What a Nanobody Needs to Grip a Haloarchaeal DUF4352 Protein

The target is a DUF4352 domain-containing protein from Halobacteria, and the sequence here may be only one domain of it: MKRRTVLGMAATVCGTVAAGCLGSTVAGDVVRNETPLELSHDYEIQGTPSGTRVVVDVTAKNGGESPITPDGRVPQLSCAFLNESEETLHQSGVQPVEPIDVSETASFEFSLGTRVDEVTRYELGVDWIDA
The binder is a nanobody, numbered straight along its chain, and it starts as: QVQLQESGGGLVQAGGSLRLSCAASGRTSSIQSMGWFRQAPGKEREFVATIKVVGGKTYYTDSVKGRFTISRDNAKNTVYLQMNSLKPDDTAVYYCAASPQLNDDDFPPEEYYYWGQGTQVTVSS

This is the structural model for those sequences.
Amino acid sequence: MKRRTVLGMAATVCGTVAAGCLGSTVAGDVVRNETPLELSHDYEIQGTPSGTRVVVDVTAKNGGESPITPDGRVPQLSCAFLNESEETLHQSGVQPVEPIDVSETASFEFSLGTRVDEVTRYELGVDWIDA
Amino acid sequence: QVQLQESGGGLVQAGGSLRLSCAASGRTSSIQSMGWFRQAPGKEREFVATIKVVGGKTYYTDSVKGRFTISRDNAKNTVYLQMNSLKPDDTAVYYCAASPQLNDDDFPPEEYYYWGQGTQVTVSS
Repeated sequence: MKRRTVLGMAATVCGTVAAGCLGSTVAGDVVRNETPLELSHDYEIQGTPSGTRVVVDVTAKNGGESPITPDGRVPQLSCAFLNESEETLHQSGVQPVEPIDVSETASFEFSLGTRVDEVTRYELGVDWIDA
Repeated sequence: QVQLQESGGGLVQAGGSLRLSCAASGRTSSIQSMGWFRQAPGKEREFVATIKVVGGKTYYTDSVKGRFTISRDNAKNTVYLQMNSLKPDDTAVYYCAASPQLNDDDFPPEEYYYWGQGTQVTVSS
């Protein structure tokens, strides 16, 4: 099992939002990855007219030996947002809409605009799925 | 930064047809699904239809199944809603919407980040 963590990176996002930025951070982890994608990720808290939003930015590099195309079997990246009790508040997915050639990168974004003050961690996964 | 522009609304008699179009521009590679919502006077905005960018799977609210067809032109980042057998109850402002992420459960408006300005569809009896 390969696990990736960005604990140090999560804290920097909080420092750029506002003067009243919280001392708390959101922890992020890659808990499952069945694909040759190599992930890096970070989060930020954004203000919106309706409140606040937690946004997770993911960069995926194709570390495999062939292009990943958006047909047939495709990778789906998933993000679950969890509270302090490890209950899932929200889960969603993204799929590459354009090919990712060998050694190239693609960017993905996950967000949650409700119950943001309850979020303490996020978990990323990548699975193969039929398109 | 995604912009959505609807067109094709108008006045039509019951039983008639209209085709709505929505062109997406800007950072369109971030779009995971596109679809249509509608809002009748005095009612909340409701889901009509959506289509996944990858694979093209479609979803419809029950009241439009068999009458409405959503489709997408990948090359032009444009989604269409073909509306046949229109009823007065279909009268509403129709909004194009796009989501940067996929959900498997339902299609609440708060999951859609990008919205068009809306186009009026009026079905007379």
Every structure and every change in binding discussed here was computed, and no experiment has confirmed any of them.

Start with N103 of the binder, in CDR3, the long third loop. Its side chain makes only marginal contact with the target's H90, Q91 and S92. Would the swap N103T strengthen how the binder grips the target? Yes, the prediction is that it strengthens binding, so T103 is carried forward. Yet the contacts hardly move: T103 grazes Q91 and S92 and no longer reaches H90. Threonine is less polar than asparagine and may cost less to bury here, but the contacts alone don't account for the gain.

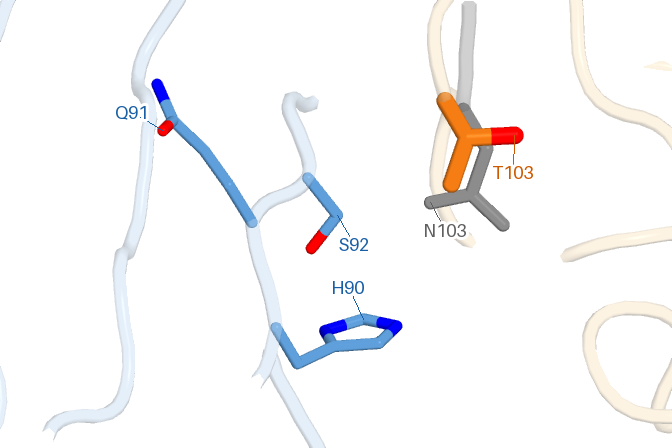
N103T in close-up, with the old side chain in gray, the new one in orange and the target's H90, Q91 and S92 in blue. These views use one predicted model apiece and draw its polar contacts as dashes; only those that persist from model to model count as bonds in the text.

Two positions back sits Q101, also in CDR3. Its side chain hydrogen-bonds to the target's S92 and to the backbone of S111, and it rests against S92 as well. Relative to the parent, would Q101V be expected to raise or lower binding? Lower it, and by a large margin, according to the prediction. V101 does find neighbors, touching S92, V94 and F110, but valine's side chain cannot hydrogen-bond, so both of those bonds go. The whole pose also shifts: Q32 and V54 lose their contact with the target's Q95, and E111 loses its hydrogen bond to H90. New contacts from L102 and Y114 don't make up for it. The likely lesson is that this spot needs a polar side chain. The parent keeps Q101.

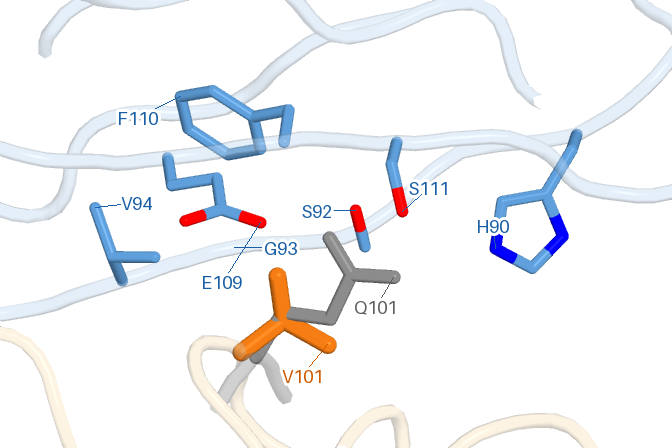
Q101V in close-up, with the target's H90, S92, G93, V94, E109, F110 and S111.

Between those two lies L102. Its backbone pairs with the backbone of the target's G93, while its side chain leans on G93 and Q95. Is the L102W mutant a stronger or weaker binder than the parent? Stronger, by prediction, and W102 joins the parent. The backbone pairing with G93 survives. The new side chain covers Q76, G93 and V94, and it adds hydrogen bonds to Q95 and to the backbone of G93. Elsewhere, Y113 picks up a hydrogen bond to E109. A reasonable inference is that tryptophan's broad aromatic surface, with one polar N–H group, suits this mixed patch better than leucine does.

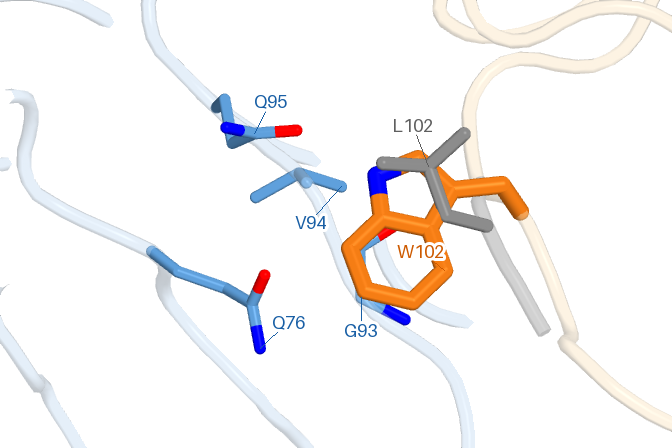
L102W in close-up, with the target's Q76, G93, V94 and Q95.

Now Y113, near the end of CDR3. In the parent it lies against the target's R53 and hydrogen-bonds to E109 and S111. Estimate whether Y113V improves, impairs or maintains binding. It likely improves it, the model says, and V113 is carried forward. That should give you pause, because V113 has no lasting contact with the target at all. The one gain is next door but two, where the backbone of E110 now hydrogen-bonds to R53. Perhaps the smaller side chain lets the loop settle differently, but the listed contacts don't really explain the result.

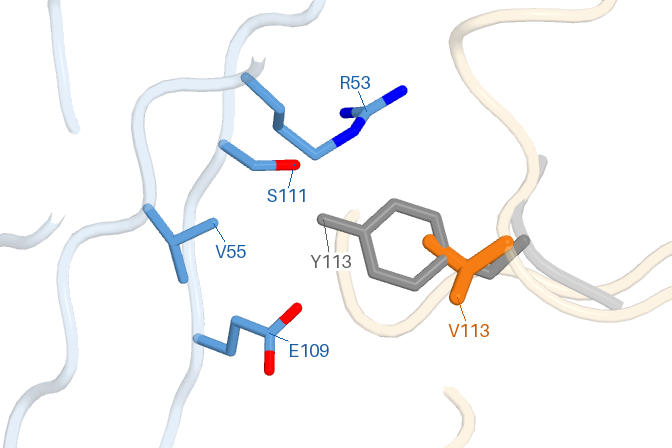
Y113V in close-up, with the target's R53, V55, E109 and S111.

Go back to W102, which in the parent covers Q76, G93 and V94, pairs with G93 backbone to backbone, and sends a side-chain hydrogen bond to G93's backbone. Suppose you only have budget for mutants that improve binding. Does W102S qualify? It doesn't; predicted binding drops sharply. Notice what stays: S102 keeps both hydrogen bonds to G93. What disappears is the packing on Q76, G93 and V94. Serine is small and polar, so the probable loss is the buried surface that tryptophan supplied. The parent keeps W102.

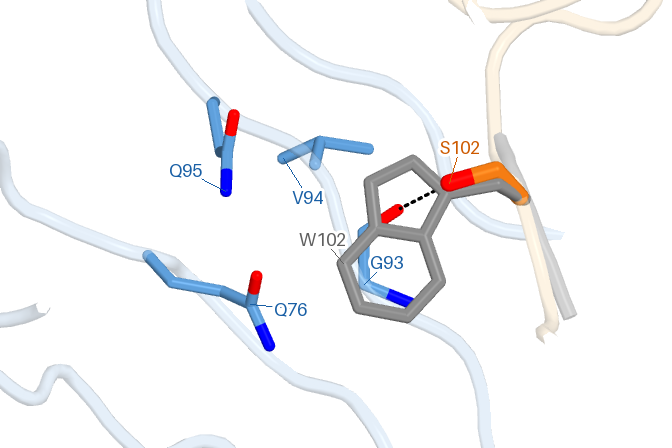
W102S in close-up, with the target's Q76, G93, V94 and Q95.

If size is what matters, a long side chain might do. Would W102R strengthen the grip? No, it is predicted to weaken it badly. R102 keeps the backbone pairing with G93 and touches G93 and Q95, and E111 gains contact with H90. But the contacts with Q76 and V94 are gone, and so is the side-chain hydrogen bond to G93. Arginine is long but charged, and a charge is probably costly to bury against a residue like V94. Bulk alone, then, does not seem to be enough. W102 stays.

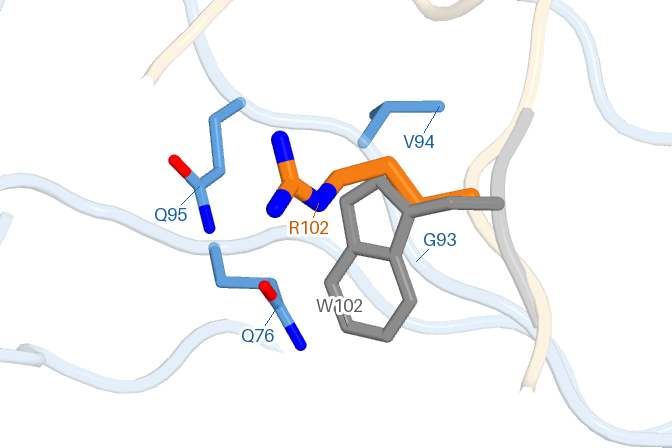
W102R in close-up, with the target's Q76, G93, V94 and Q95.

What about a side chain with both a methyl and a hydroxyl group? Relative to the parent, would W102T raise or lower binding? Lower it, the prediction says, plainly though less severely than the serine or arginine swaps. T102 holds both hydrogen bonds to G93 but, like serine, loses the packing on Q76, G93 and V94. Q101 also lets go of F110. Threonine is likely too small to cover this patch, so the parent is unchanged.

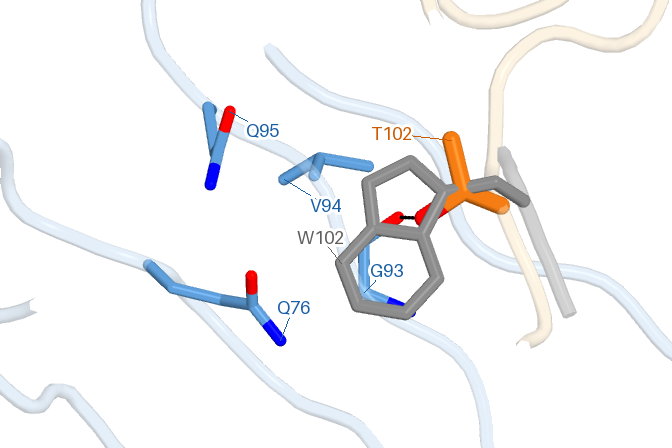
W102T in close-up, with the target's Q76, G93, V94 and Q95.

T103, carried in from the first mutant, now rests against the target's S92. Is the T103Q mutant a stronger or weaker binder than the parent? Weaker, by prediction. Q103 reaches H90 with a hydrogen bond but gives up its contact with S92, while E111 trades its own hydrogen bond to H90 for simple packing. In effect, one hydrogen bond to H90 replaces another. The longer, more flexible glutamine probably gains little here that the loop did not already have. T103 remains.

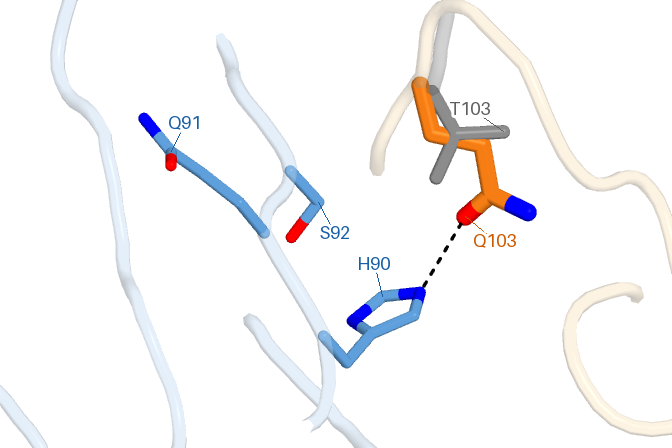
T103Q in close-up, with the target's H90, Q91 and S92.

Leave CDR3 for CDR1, where Q32 packs on the target's V94 and its side chain hydrogen-bonds to the backbone of Q95. Estimate whether Q32W improves, impairs or maintains binding. It likely impairs it, and heavily. The model cannot settle on a trustworthy arrangement for this mutant, so there are no new contacts to read. One may infer that tryptophan is too bulky for the space that glutamine fills, but that remains a guess. The parent keeps Q32.

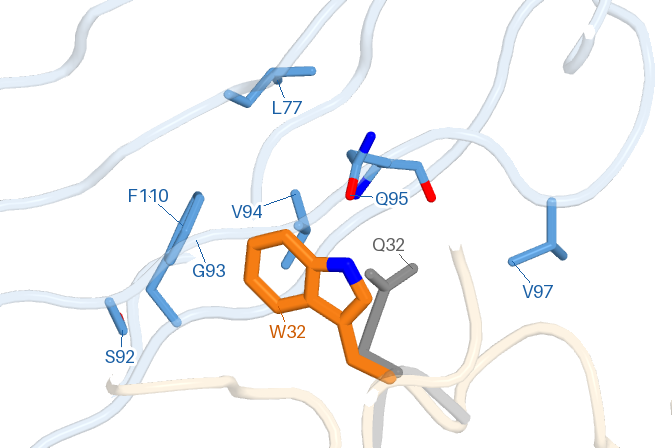
Q32W laid onto the pose of the earlier design, with the target's L77, S92, G93, V94, Q95, V97 and F110.

Back in CDR3, E111 hydrogen-bonds to the target's H90. With budget only for mutants that improve binding, would you fund E111R? It doesn't qualify; predicted binding falls a long way. Yet R111 still hydrogen-bonds to H90 and packs on it too, and K52 gains a hydrogen bond to Q95. The one listed loss is W102's contact with V94. The swap replaces a negative charge with a positive one, and histidine can itself carry positive charge, so repulsion is a possible cause. The contacts by themselves don't show why the drop is so large. E111 stays.

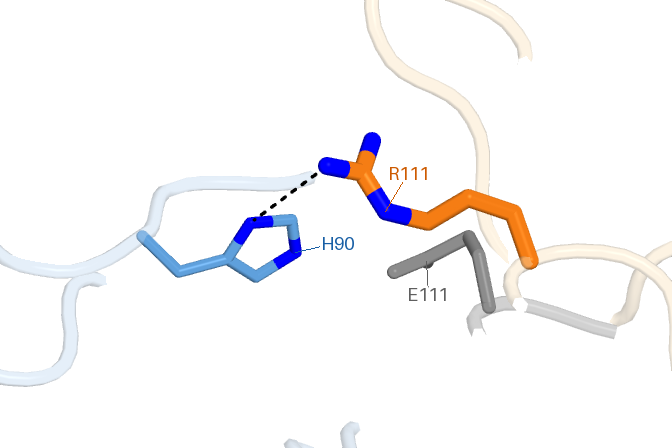
E111R in close-up, with the target's H90.

P100 sits near the start of CDR3 and packs on the target's E109. Would P100I strengthen how the binder holds on? No, the computed grip is much weaker. I100 still packs on E109, and K52 gains a hydrogen bond to Q95, so the trouble appears elsewhere: Q101 loses F110, while W102 loses both Q76 and its side-chain hydrogen bond to G93. Proline's ring makes the backbone stiffer than isoleucine does, and that stiffness may help hold the neighboring residues in place. The parent keeps P100.

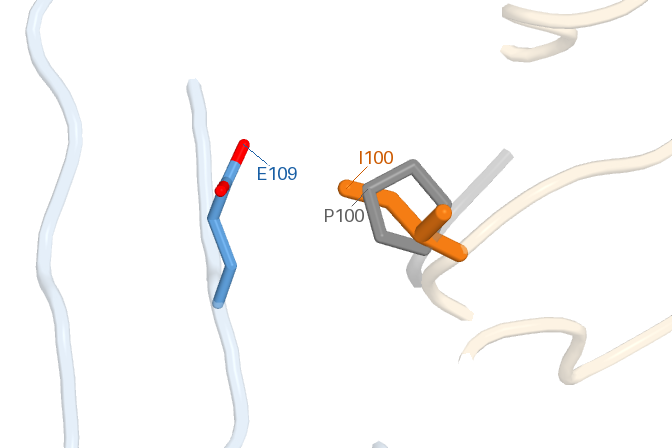
P100I in close-up, with the target's E109.

In CDR1, S29 only grazes the target's V97 and E98. Relative to the parent, would S29V raise or lower binding? Neither; it is predicted to leave binding about where it was. V29 does pack properly on V97 and E98, so here is a contact gained with no clear benefit. Perhaps valine's fit against V97 is offset by its having nothing polar to offer E98. The parent goes on with S29.

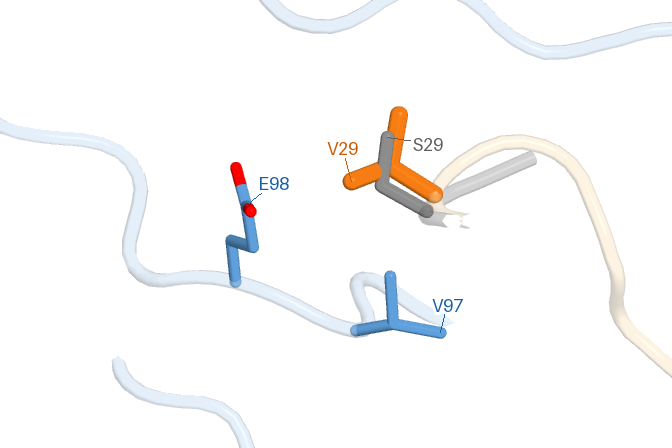
S29V in close-up, with the target's V97 and E98.

Return to P100 and its contact with E109. Is the P100S mutant a stronger or weaker binder than the parent? Weaker, according to the prediction, though not by as much as with isoleucine. S100 makes only slight contact with V94 and E109. E111 gains packing on H90, but W102 loses V94. Serine, like isoleucine, lacks proline's ring, so a loss of stiffness in the loop would fit both results. P100 is retained.

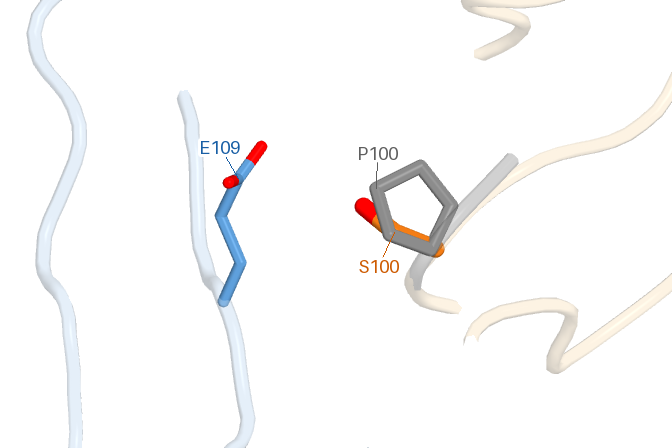
P100S in close-up, with the target's E109.

Move to CDR2, where V54 packs on the target's Q95 and V97. Estimate whether V54H improves, impairs or maintains binding. It likely impairs it, by a wide margin. H54 still touches Q95 but loses V97, and a new contact between E110 and the target's G113 does not rescue it. Histidine is more polar than valine and is probably a poor partner for V97. V54 stays in the parent.

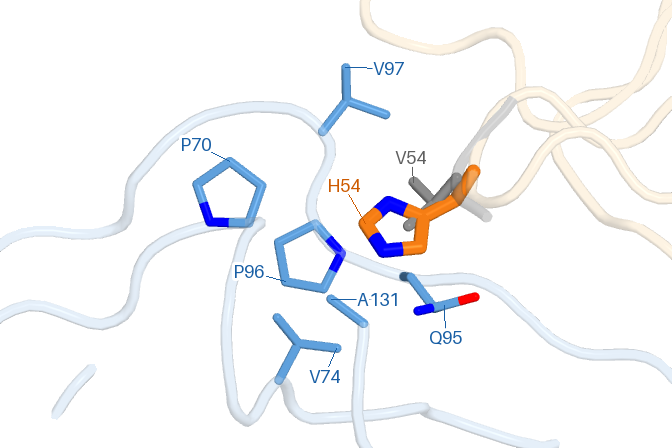
V54H in close-up, with the target's P70, V74, Q95, P96, V97 and A131.

So keep the position greasy and try a larger side chain. Does V54L qualify, if only improvements are worth paying for? It doesn't; predicted binding goes down, though less than with histidine. L54 also keeps Q95 and loses V97. K52 gains a hydrogen bond to Q95, while W102 loses V94. Leucine is as oily as valine but longer and shaped differently, so the fit seems to matter here as well as the greasiness. The parent stands.

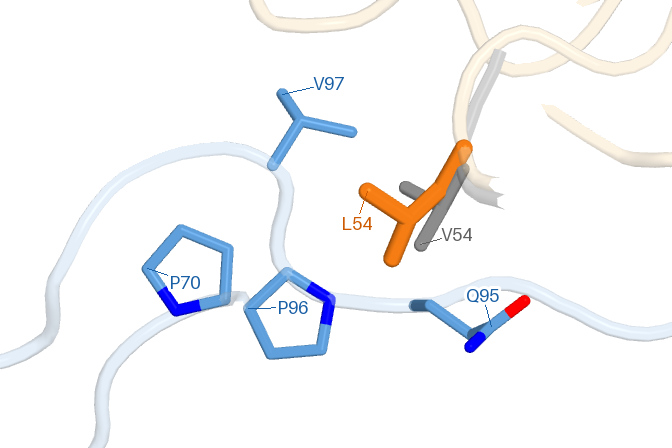
V54L in close-up, with the target's P70, Q95, P96 and V97.

The best design, then, is the starting nanobody with N103T, L102W and Y113V, and it is predicted to bind far better than the start: QVQLQESGGGLVQAGGSLRLSCAASGRTSSIQSMGWFRQAPGKEREFVATIKVVGGKTYYTDSVKGRFTISRDNAKNTVYLQMNSLKPDDTAVYYCAASPQWTDDDFPPEEYVYWGQGTQVTVSS

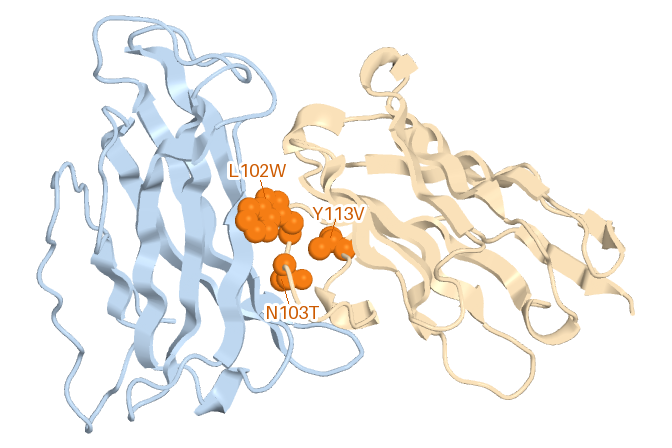
The whole final complex, with the target in pale blue, the binder in pale orange, and the side chains that differ from the start as orange spheres.

What does this target want from a binder? The predictions favor a CDR3 that lies along the strand residues H90 to V94 and reaches across to E109, F110 and S111. At 102 they favor tryptophan: leucine is next best, while serine, threonine and arginine all do worse, so a broad aromatic surface appears to count for more than hydrogen bonds or length alone. At 101, keep a side chain that can hydrogen-bond to S92 and the backbone of S111, since the one greasy replacement tried fares badly. At 103, a compact threonine beats both asparagine and glutamine. At 100, keep proline.

At 111, keep the negative charge facing H90, though only one replacement was tried and its contacts don't explain the loss. At 113, valine is favored over tyrosine for reasons the contacts leave open. Outside CDR3, position 54 favors valine against Q95 and V97, and neither a polar ring nor a longer greasy chain replaces it well. Position 32 favors glutamine, and a bulky aromatic there is best avoided. Position 29 tolerates either serine or valine.

Finally, be wary of counting contacts. The predictions favor one swap that gives up its side chain's contacts, and they see no benefit in another that gains some. Ask what kind of side chain each spot suits, and what a swap does to its neighbors.